The target was a DUF7674 domain-containing protein from Sphingobacteriaceae, possibly a single domain of it: MIYDEQICELLKIEVPEIKNDGYSLNSTDCISGIKLLTMYTAKLIEKGSVEGVQKCFLLAEQFMVNGSRLVKSVLTAQFLIRIYPMLKPEKVQNYPFQTLLTGHLLSQYRYSINMDKW

The starting binder was a nanobody of 120 residues: EVQLVESGGGLVQAGGSLRLSCAASGFTFRFTARYWYRQAPGKEREWVAAISLFGFTNYADSVKGRFTISRDNSKNTVYLQMNSLKPEDTAVYYCNVKELPRGRGSLEYWGQGTQVTVSS

Structure prediction before any mutation:
């Protein structure tokens, strides 16, 4: 299980290339760590970085599957809310980034677009 | 207690191959980052390859395309497949593991090393 106090150190190990603009990865603050991952993922989508987005989606999937209840809640409130609107077909520029979603993230994405059709 | 046992080193002719293994024990969870370092005589220890907690791999430029890091989580073992070996690869190779326990950042462990000698 991945706990809230591990998020920032884990991101340093998994994504050493992540840019820290005003946020510290030395914090045990899960909210700050997931916010940074969310902002970085959004930048990669805008830049069209397929490999980078794939990595970030796999990390988010790990947090959703193996995270504590707090980790999952923060991920849902920040990452999913910010990222899923960027993946809708009318928002996609040159690459269908929704195709990089797997597992739980994919299921939640499909649920979200079905709810929008109501 | 964490224990790292390296194996697979030896003498090989240039152009040959070796596979190093590092078996780790004493962890209570599956999330560890695993690294290979090497140290040639008279030089500083240098990083060679990494496999992150979630399986992302990375390599030093000097070994890209020739070396492959992999792991078997069921055996708690990390491997380094070394192909197209050169005399410049001669070094003691060290296994390094980072663990993320609850409560305190990361912990780091080192193996004893295994000698790799590549003759011309």
């Amino acid at each position: 299980m991945i706990y809230d106090e591990q998020i920032c150190e884990l991101l340093k190990i998994e994504v050493p290339e992540i840019k820290n603009d005003g946020y510290s990865l030395n914090s045990t603050d899960c909210i700050s760590g997931i916010k940074l991952l969310t902002m970085y993922t959004a930048k990669l989508i805008e830049k069209g970085s397929v490999e980078g987005v794939q990595k970030c989606f796999l990390l988010a999937e790990q947090f959703m599957v193996n995270g504590s209840r707090l980790v999952k809640s923060v991920l849902t409130a920040q990452f999913l809310i910010r990222i899923y609107p960027m993946l809708k077909p009318e928002k996609v520029q040159n690459y269908p980034f929704q195709t990089l979603l797997t597992g739980h993230l994919l299921s939640q994405y499909r649920y979200s677009i079905n709810m929008d059709k109501w | 207690e964490v224990q790292l046992v390296e194996s697979g080193g030896g003498l090989v002719q240039a152009g040959g191959s070796l596979r190093l293994s590092c078996a780790a024990s004493g962890f209570t969870f599956r999330f560890t980052a695993r690294y290979w370092y090497r140290q040639a005589p008279g030089k500083e220890r240098e990083w060679v390859a990494a496999i992150s907690l979630f399986g992302f791999t990375n390599y030093a430029d000097s070994v890209k395309g020739r070396f492959t890091i992999s792991r078997d989580n069921s055996k708690n073992t990390v491997y380094l497949q070394m192909n197209s070996l050169k005399p410049e690869d001669t070094a003691v190779y060290y296994c390094n593991v980072k663990e993320l326990p609850r409560g305190r950042g990361s912990l780091e462990y080192w193996g004893q090393g295994t000698q790799v000698t590549v003759s011309s």

The site comprised helical target residues from E5 to E14 and from K55 to Q62, along with nearby loops. The binder's CDR2 placed L53 against target I13 and E14, F54 against L10, E14, L59 and Q62, and F56 against K55, L58 and L59. Target E14 also formed hydrogen bonds with binder S52 and the CDR2 backbone. In CDR3, L100 lay on target E9, L10 and I13 and bonded to Q6 through its backbone, R102 met target Y3 and E5, and S106 bonded to target E9.

Nothing was assayed, and all structures and effects on binding were predicted by a model. Numbering is sequential along each chain, rather than by an antibody scheme. Each candidate was made from, and compared with, the parent, meaning the best binder up to that point.

The predicted consequence of F56→H for complex formation was a large loss. The phenyl ring had rested on target L58, L59 and K55, and with histidine the binder could not be placed reliably. Histidine is aromatic but smaller and more polar, so it was probably a poor partner for this largely hydrocarbon surface. The starting design remained the parent.

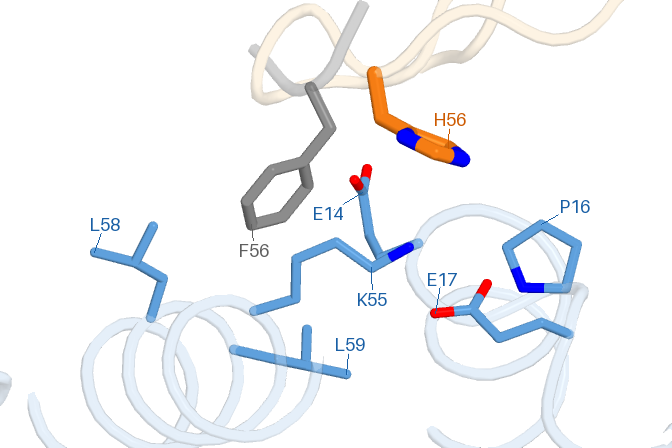
F56→H near target K55, L58 and L59, with the old side chain in gray, the new one in orange and target residues in blue. Only one of the repeated predictions is pictured each time, with dashes for its possible hydrogen bonds; the text goes by what most predictions agree on, which may be fewer bonds.

With F56→W + G103→S in place, the target was predicted to be engaged less well than by the parent. Again the model settled on no dependable arrangement. Tryptophan may have been too bulky for the place F56 occupied, but serine could also have restricted CDR3, where G103 had grazed target E5. Neither change was kept.

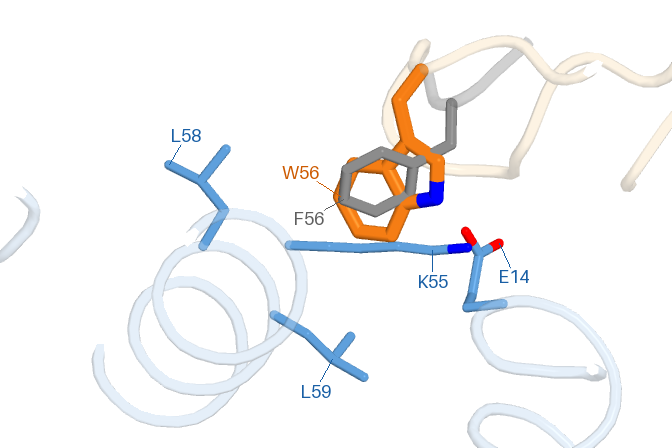
F56→W beside target E14, K55, L58 and L59.

The L53→V candidate was computed to bind about as well as the parent. The shorter CDR2 side chain exchanged packing on target I13 and E14 for packing on L10, keeping its backbone hydrogen bond to E14. In CDR1, F31 reached target M1 and I2, and R30 bonded to target N66. However, binder L100 lost its bond to Q6 and R102 its salt bridge with E5. Gains and losses apparently cancelled, and the parent stood.

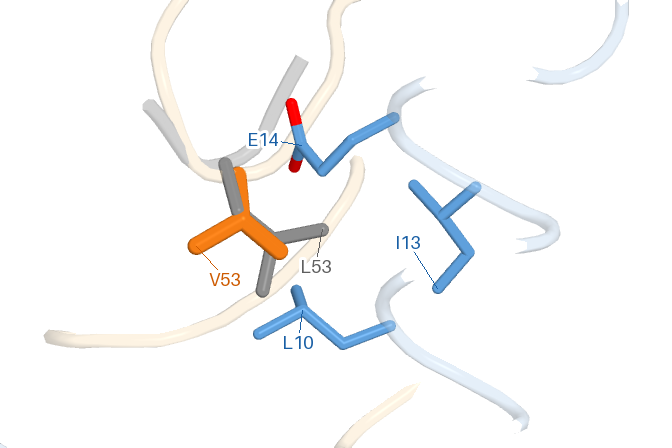
L53→V with target L10, I13 and E14.

The predicted affinity of F31→Y + L53→V was higher than that of the parent. In CDR1, F31 had lacked a lasting contact, whereas Y31 lay against target M1 and I2. V53 again moved onto target L10. In CDR3, P101 took over from L100 the backbone bond to target Q6, and S106 let go of target E9.

Since L53→V alone had been neutral, the gain pointed to tyrosine, at least alongside V53. Phenylalanine had reached the same target residues in that earlier candidate, so packing alone did not explain the difference; the hydroxyl may have suited the exposed end of the target chain. This candidate became the parent.

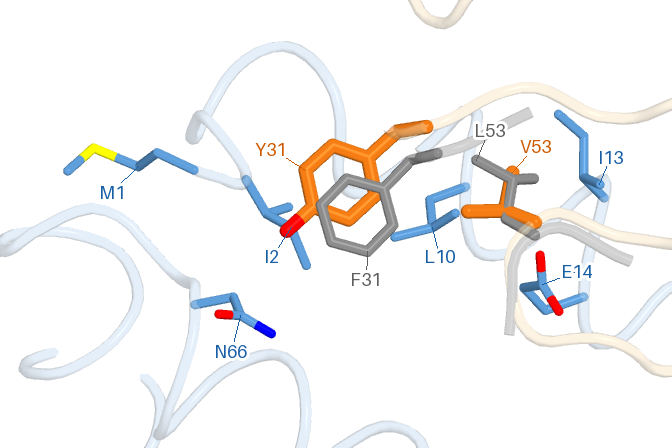
F31→Y + L53→V among target M1, I2, L10, I13 and E14.

What L100→V did to predicted binding was to improve it. In the parent, this CDR3 leucine had rested on target Q6 and L10. Valine kept both, added E9 and regained the backbone hydrogen bond to Q6, which binder P101 gave up. In CDR2, V53 gained packing on target E14, while F54 lost it on L10. A compact, branched hydrophobe probably let CDR3 sit more snugly against the helix. V100 was carried forward.

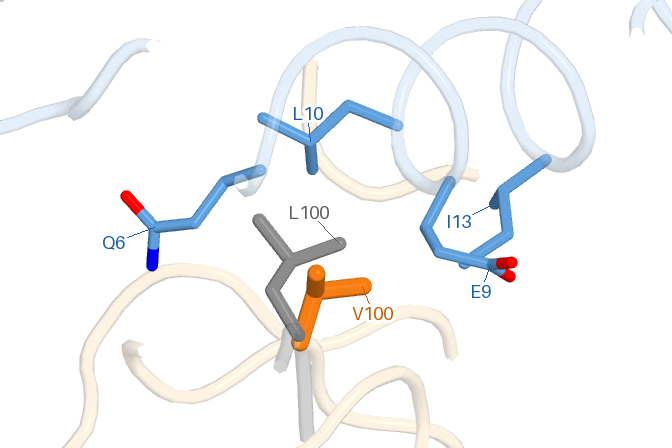
L100→V against target Q6, E9, L10 and I13.

Y31→R + F56→V was a large loss for predicted binding. Y31 had lain on target I2 and F56 on target K55 and L58, but their replacements only skimmed those surfaces. Valine presumably lacked the reach of the ring, and charged arginine was an unlikely match for isoleucine. Binder F54 recovered target L10 and S106 bonded to target E9, evidently without making up the deficit. Both changes were dropped.

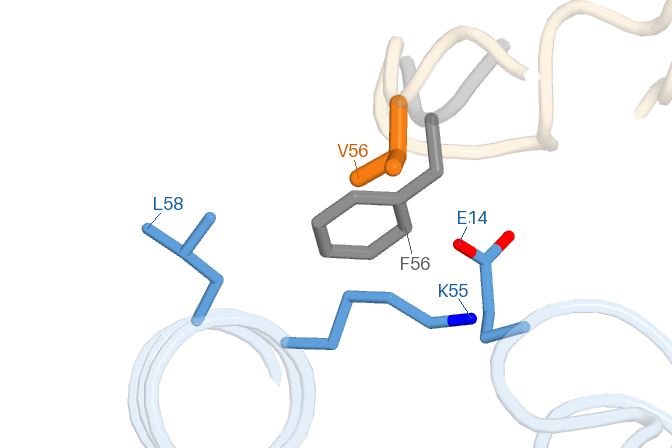
F56→V near target E14, K55 and L58.

For F56→Q + G105→A, the modelled effect on complex formation was a large loss. Glutamine still lay along target K55 but no longer covered L58, consistent with an amide being a poor substitute for a nonpolar ring. In CDR3, alanine lost the glancing contact that G105 had made with target E9, and may also have constrained the loop. The parent was retained.

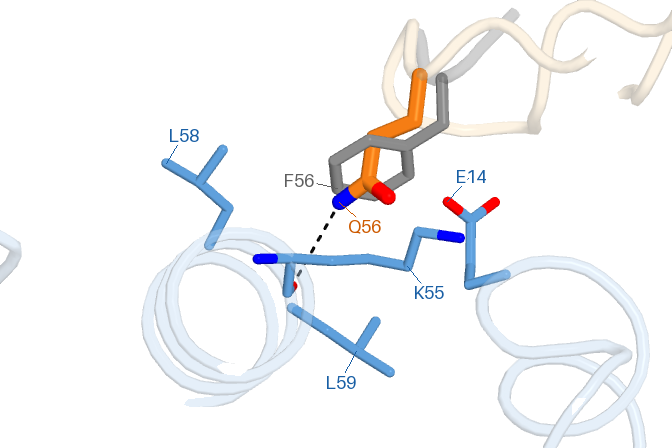
F56→Q with target K55, L58 and L59.

Carrying Y31→F + F56→I, the binder was predicted to engage the target far less well than the parent did. F31 stayed on target I2 and added N66. I56 kept target K55 but lost L58, and neighboring F54 lost its backbone bond to target E14. Hydrophobicity alone seemed insufficient at binder position 56, although undoing the earlier tyrosine change could also have contributed. The candidate was discarded.

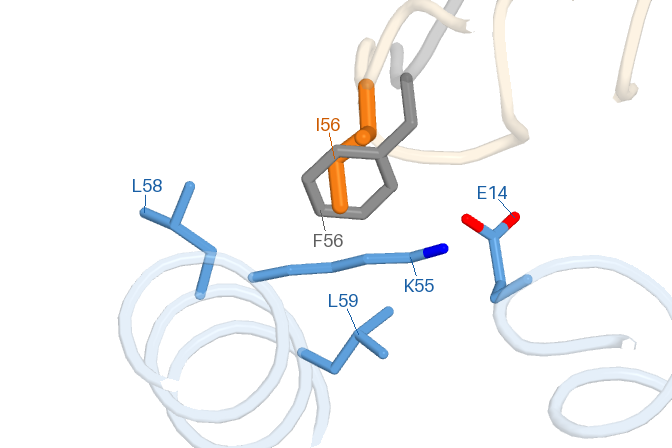
F56→I with target E14, K55, L58 and L59.

The F54→Y + S106→L candidate was a much weaker binder than the parent in the model. F54 had nestled among target I2, E14, L59, Q62 and F63. Tyrosine lost I2, F63 and the backbone bond to E14, and binder V53 came off target L10. The hydroxyl may have found no room in this mostly nonpolar recess. In CDR3, L106 reached target I13, where serine had only brushed E9, but its separate effect was unknown. Neither change survived.

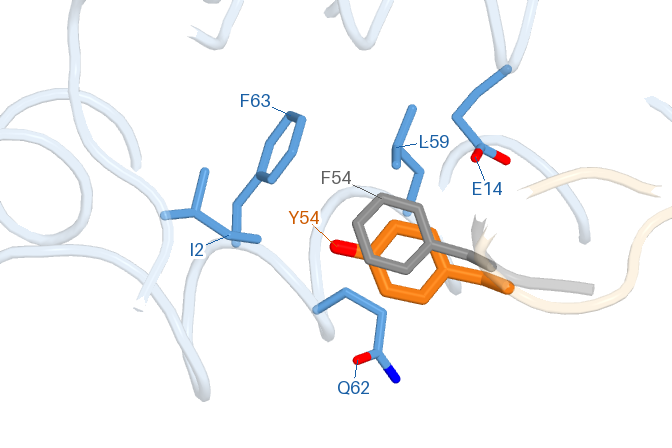
F54→Y amid target I2, E14, L59, Q62 and F63.

Compared with the parent's, the computed affinity of Y35→E + S52→P was far lower. Proline has no hydroxyl, and the hydrogen bond from S52 to target E14 disappeared; its rigid ring may also have distorted CDR2, since F56 left target K55. E35 lost the tyrosine's faint contact with target I13 and brought negative charge toward an acidic site. Binder K98 and S106 gained contacts with target I13 and E9, respectively, but the parent stayed ahead.

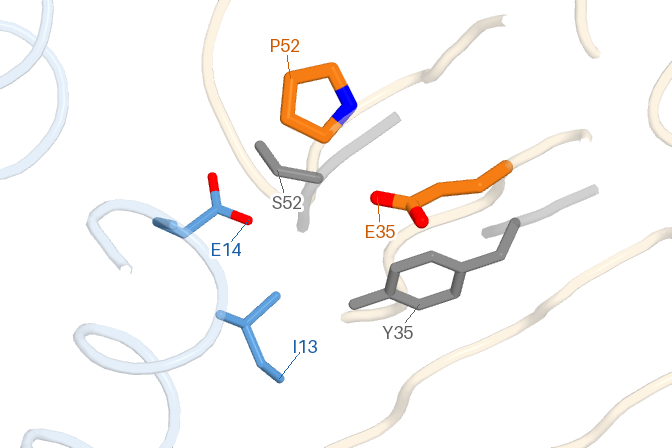
Y35→E + S52→P near target I13 and E14.

Relative to the parent, F29→S + P101→L improved predicted binding. Binder position 29, in CDR1, only brushed target Q6 before and after. In CDR3, L101 formed a backbone hydrogen bond to Q6, which P101 had merely grazed, while V100 lost that bond and R102 lost its salt bridge with target E5. Binder Y31 now packed on target M1 and bonded to its backbone, and F54 regained target L10.

Removing proline frees a backbone NH and loosens a loop, which may have helped the interface settle. Neither change was tried alone, however, so the credit belonged to the pair. Both entered the new parent.

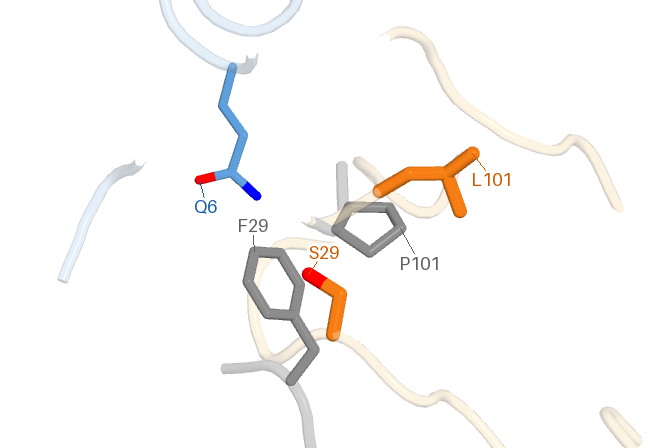
F29→S + P101→L beside target Q6.

S52→L + R104→E was predicted to be a loss for binding. Leucine packed against target E14 but could not replace the serine's hydrogen bond, and the backbone bond from F54 to E14 also went. In CDR3, R104 had lain against target E5 and T28; glutamate kept only T28, plausibly because like charges repel. Binder R102 gained a hydrogen bond to target Y3, but the candidate was set aside.

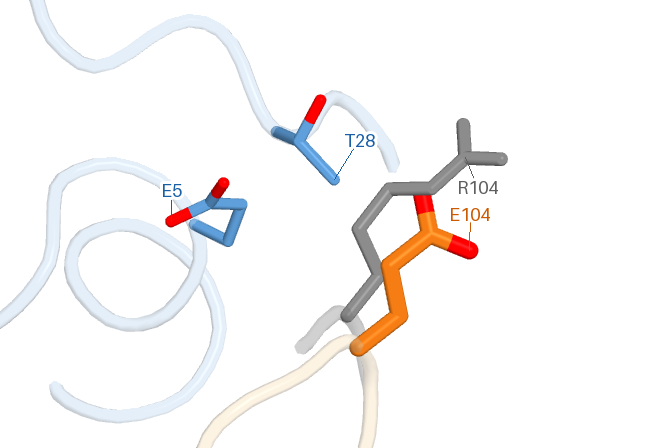
R104→E with target E5 and T28.

The expected consequence of F54→I + R104→S for complex formation was a large loss. Isoleucine preserved the backbone bond to target E14 and picked up L58, but lost I2 and L10, suggesting that it could not span the recess as the ring had. S104 was left with only marginal contact with target E5 and T28, and binder K98 came away from target I13. The parent was unchanged.

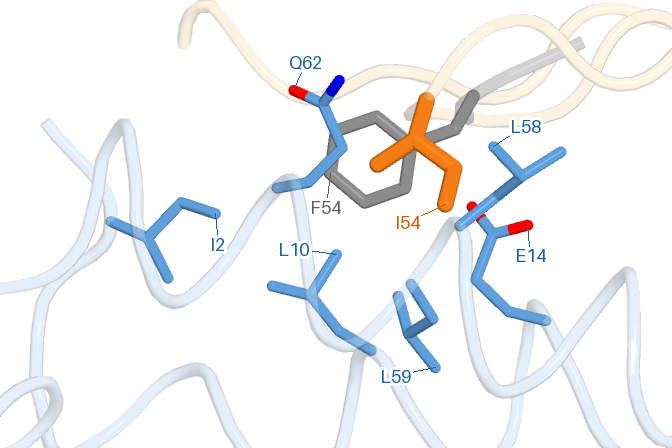
F54→I among target I2, L10, E14, L58, L59 and Q62.

With G103→R + E108→D in place, the target was engaged about as well as by the parent, according to the model. Both positions lay at the margin of the interface, in CDR3: R103 hardly reached target E5, much like the glycine, and neither acid at 108 held a persistent contact. Binder R102 recovered its salt bridge with E5 without evident net benefit, perhaps because exposed ion pairs compete with water. The changes were not adopted.

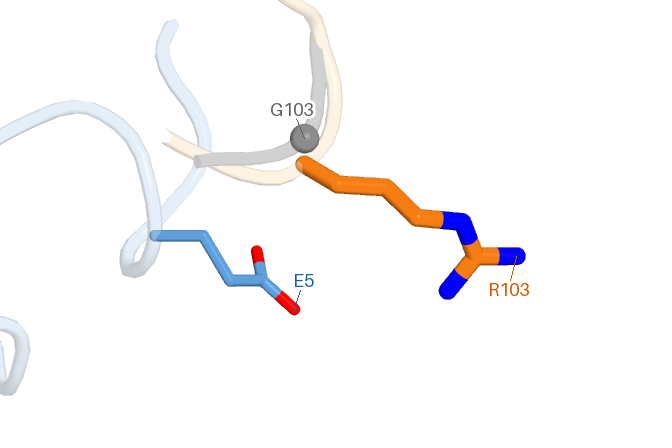
G103→R near target E5.

The F56→L + G105→A candidate was predicted to be a far weaker binder than the parent. Leucine retained both of the ring's partners, target K55 and L58, so the contacts there did not explain the drop. A105 again lost the light contact with target E9, and binder K98 left I13, although R102 paired with E5. The flat face of F56, the flexibility of G105, or both may have mattered. The parent was kept.

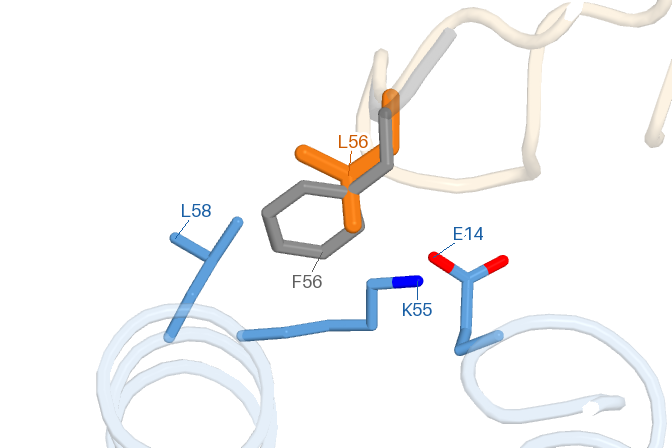
F56→L against target E14, K55 and L58.

The affinity predicted for S52→N + R102→I was far below the parent's. S52 had bonded to target E14 and R102 had rested on target Y3; the candidate yielded no trustworthy complex in which to follow either. Asparagine can donate hydrogen bonds but may have been too long here, while isoleucine removed a positive charge near an acidic helix. Both changes were rejected.

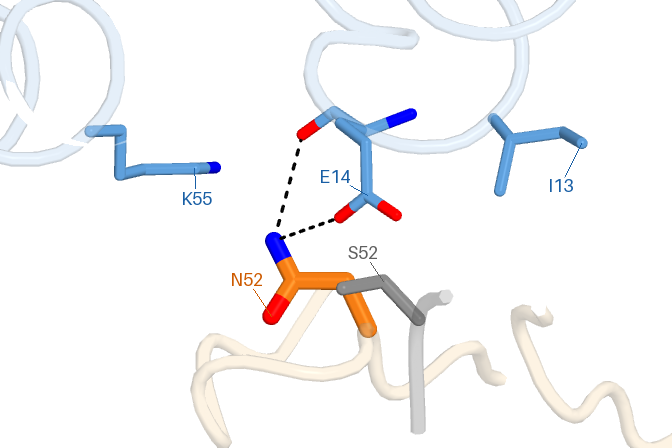
S52→N near target I13, E14 and K55.

What V53→G + V100→S did to modelled binding was to reduce it sharply. Both valines had packed on target L10. Glycine scarcely reached it, serine turned to target E5 and Q6, and the binder shifted. Binder F54 lost target E14, and Y31 lost its bond to target M1. New hydrogen bonds from S100, Y31 and Y35 to target E5, N66 and E9, respectively, apparently could not replace the lost packing and bonds. The parent stood.

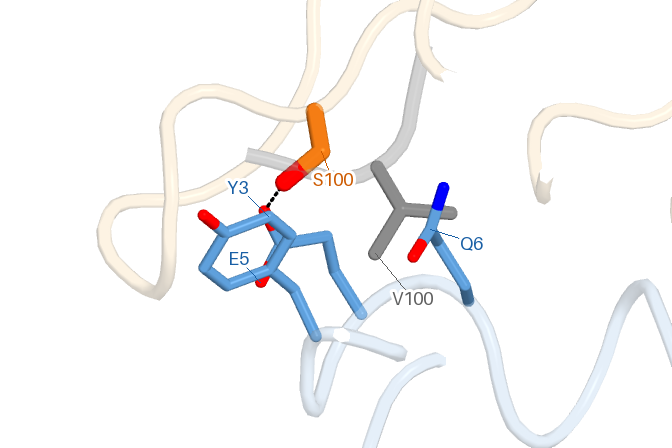
V100→S with target Y3, E5 and Q6, the old binder laid onto the new pose.

V100→W + L101→H was a large loss for computed binding. Tryptophan lay on target Y3, E5 and Q6, abandoning E9 and L10, as though too large for the valine's place. H101 lost the backbone bond to Q6, and binder K98 and R104 came off target I13 and T28, respectively. Neither change was carried forward.

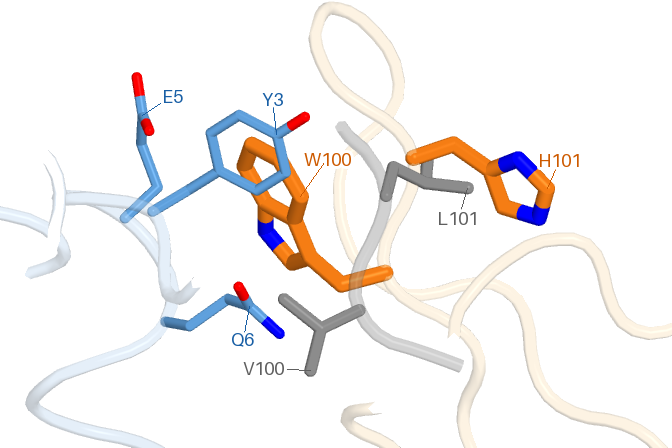
V100→W + L101→H with target Y3, E5 and Q6, the old binder laid onto the new pose.

The best design overall carried F29→S + F31→Y + L53→V + L100→V + P101→L. It was predicted to bind far better than the start, with moderate confidence in the modelled interface. Its sequence was: EVQLVESGGGLVQAGGSLRLSCAASGFTSRYTARYWYRQAPGKEREWVAAISVFGFTNYADSVKGRFTISRDNSKNTVYLQMNSLKPEDTAVYYCNVKEVLRGRGSLEYWGQGTQVTVSS

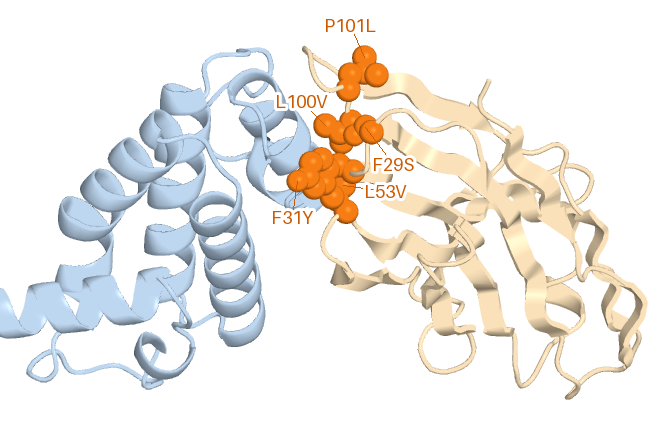
The final complex, with the target in pale blue, the binder in pale orange and side chains that differ from the start as orange spheres.

For this target, the predictions favored a CDR2 with phenylalanine at 54, spanning target I2, L10, L59 and Q62, and phenylalanine at 56, covering target K55 and L58. They favored small, hydrogen-bonding S52, which held target E14 together with the backbone of V53 and F54. Every candidate that replaced S52, F54 or F56 fared worse, although only F56→H was tested alone.

Around target L10, the model preferred compact hydrophobes, with valine surpassing leucine at binder position 100 and matching it at 53. It also favored Y31 against target M1 and I2, and S29 paired with L101, whose backbone bonded to target Q6. Binder K98, R102, R104 and S106 lined the rim at target I13, Y3, E5 and E9, respectively, while positions 103 and 108 seemed tolerant. The choices to avoid, on these predictions, were polar, aliphatic or larger substitutes for the CDR2 phenylalanines, bulk at 52, very large or polar residues at 100, and probably added negative charge facing the target's glutamates.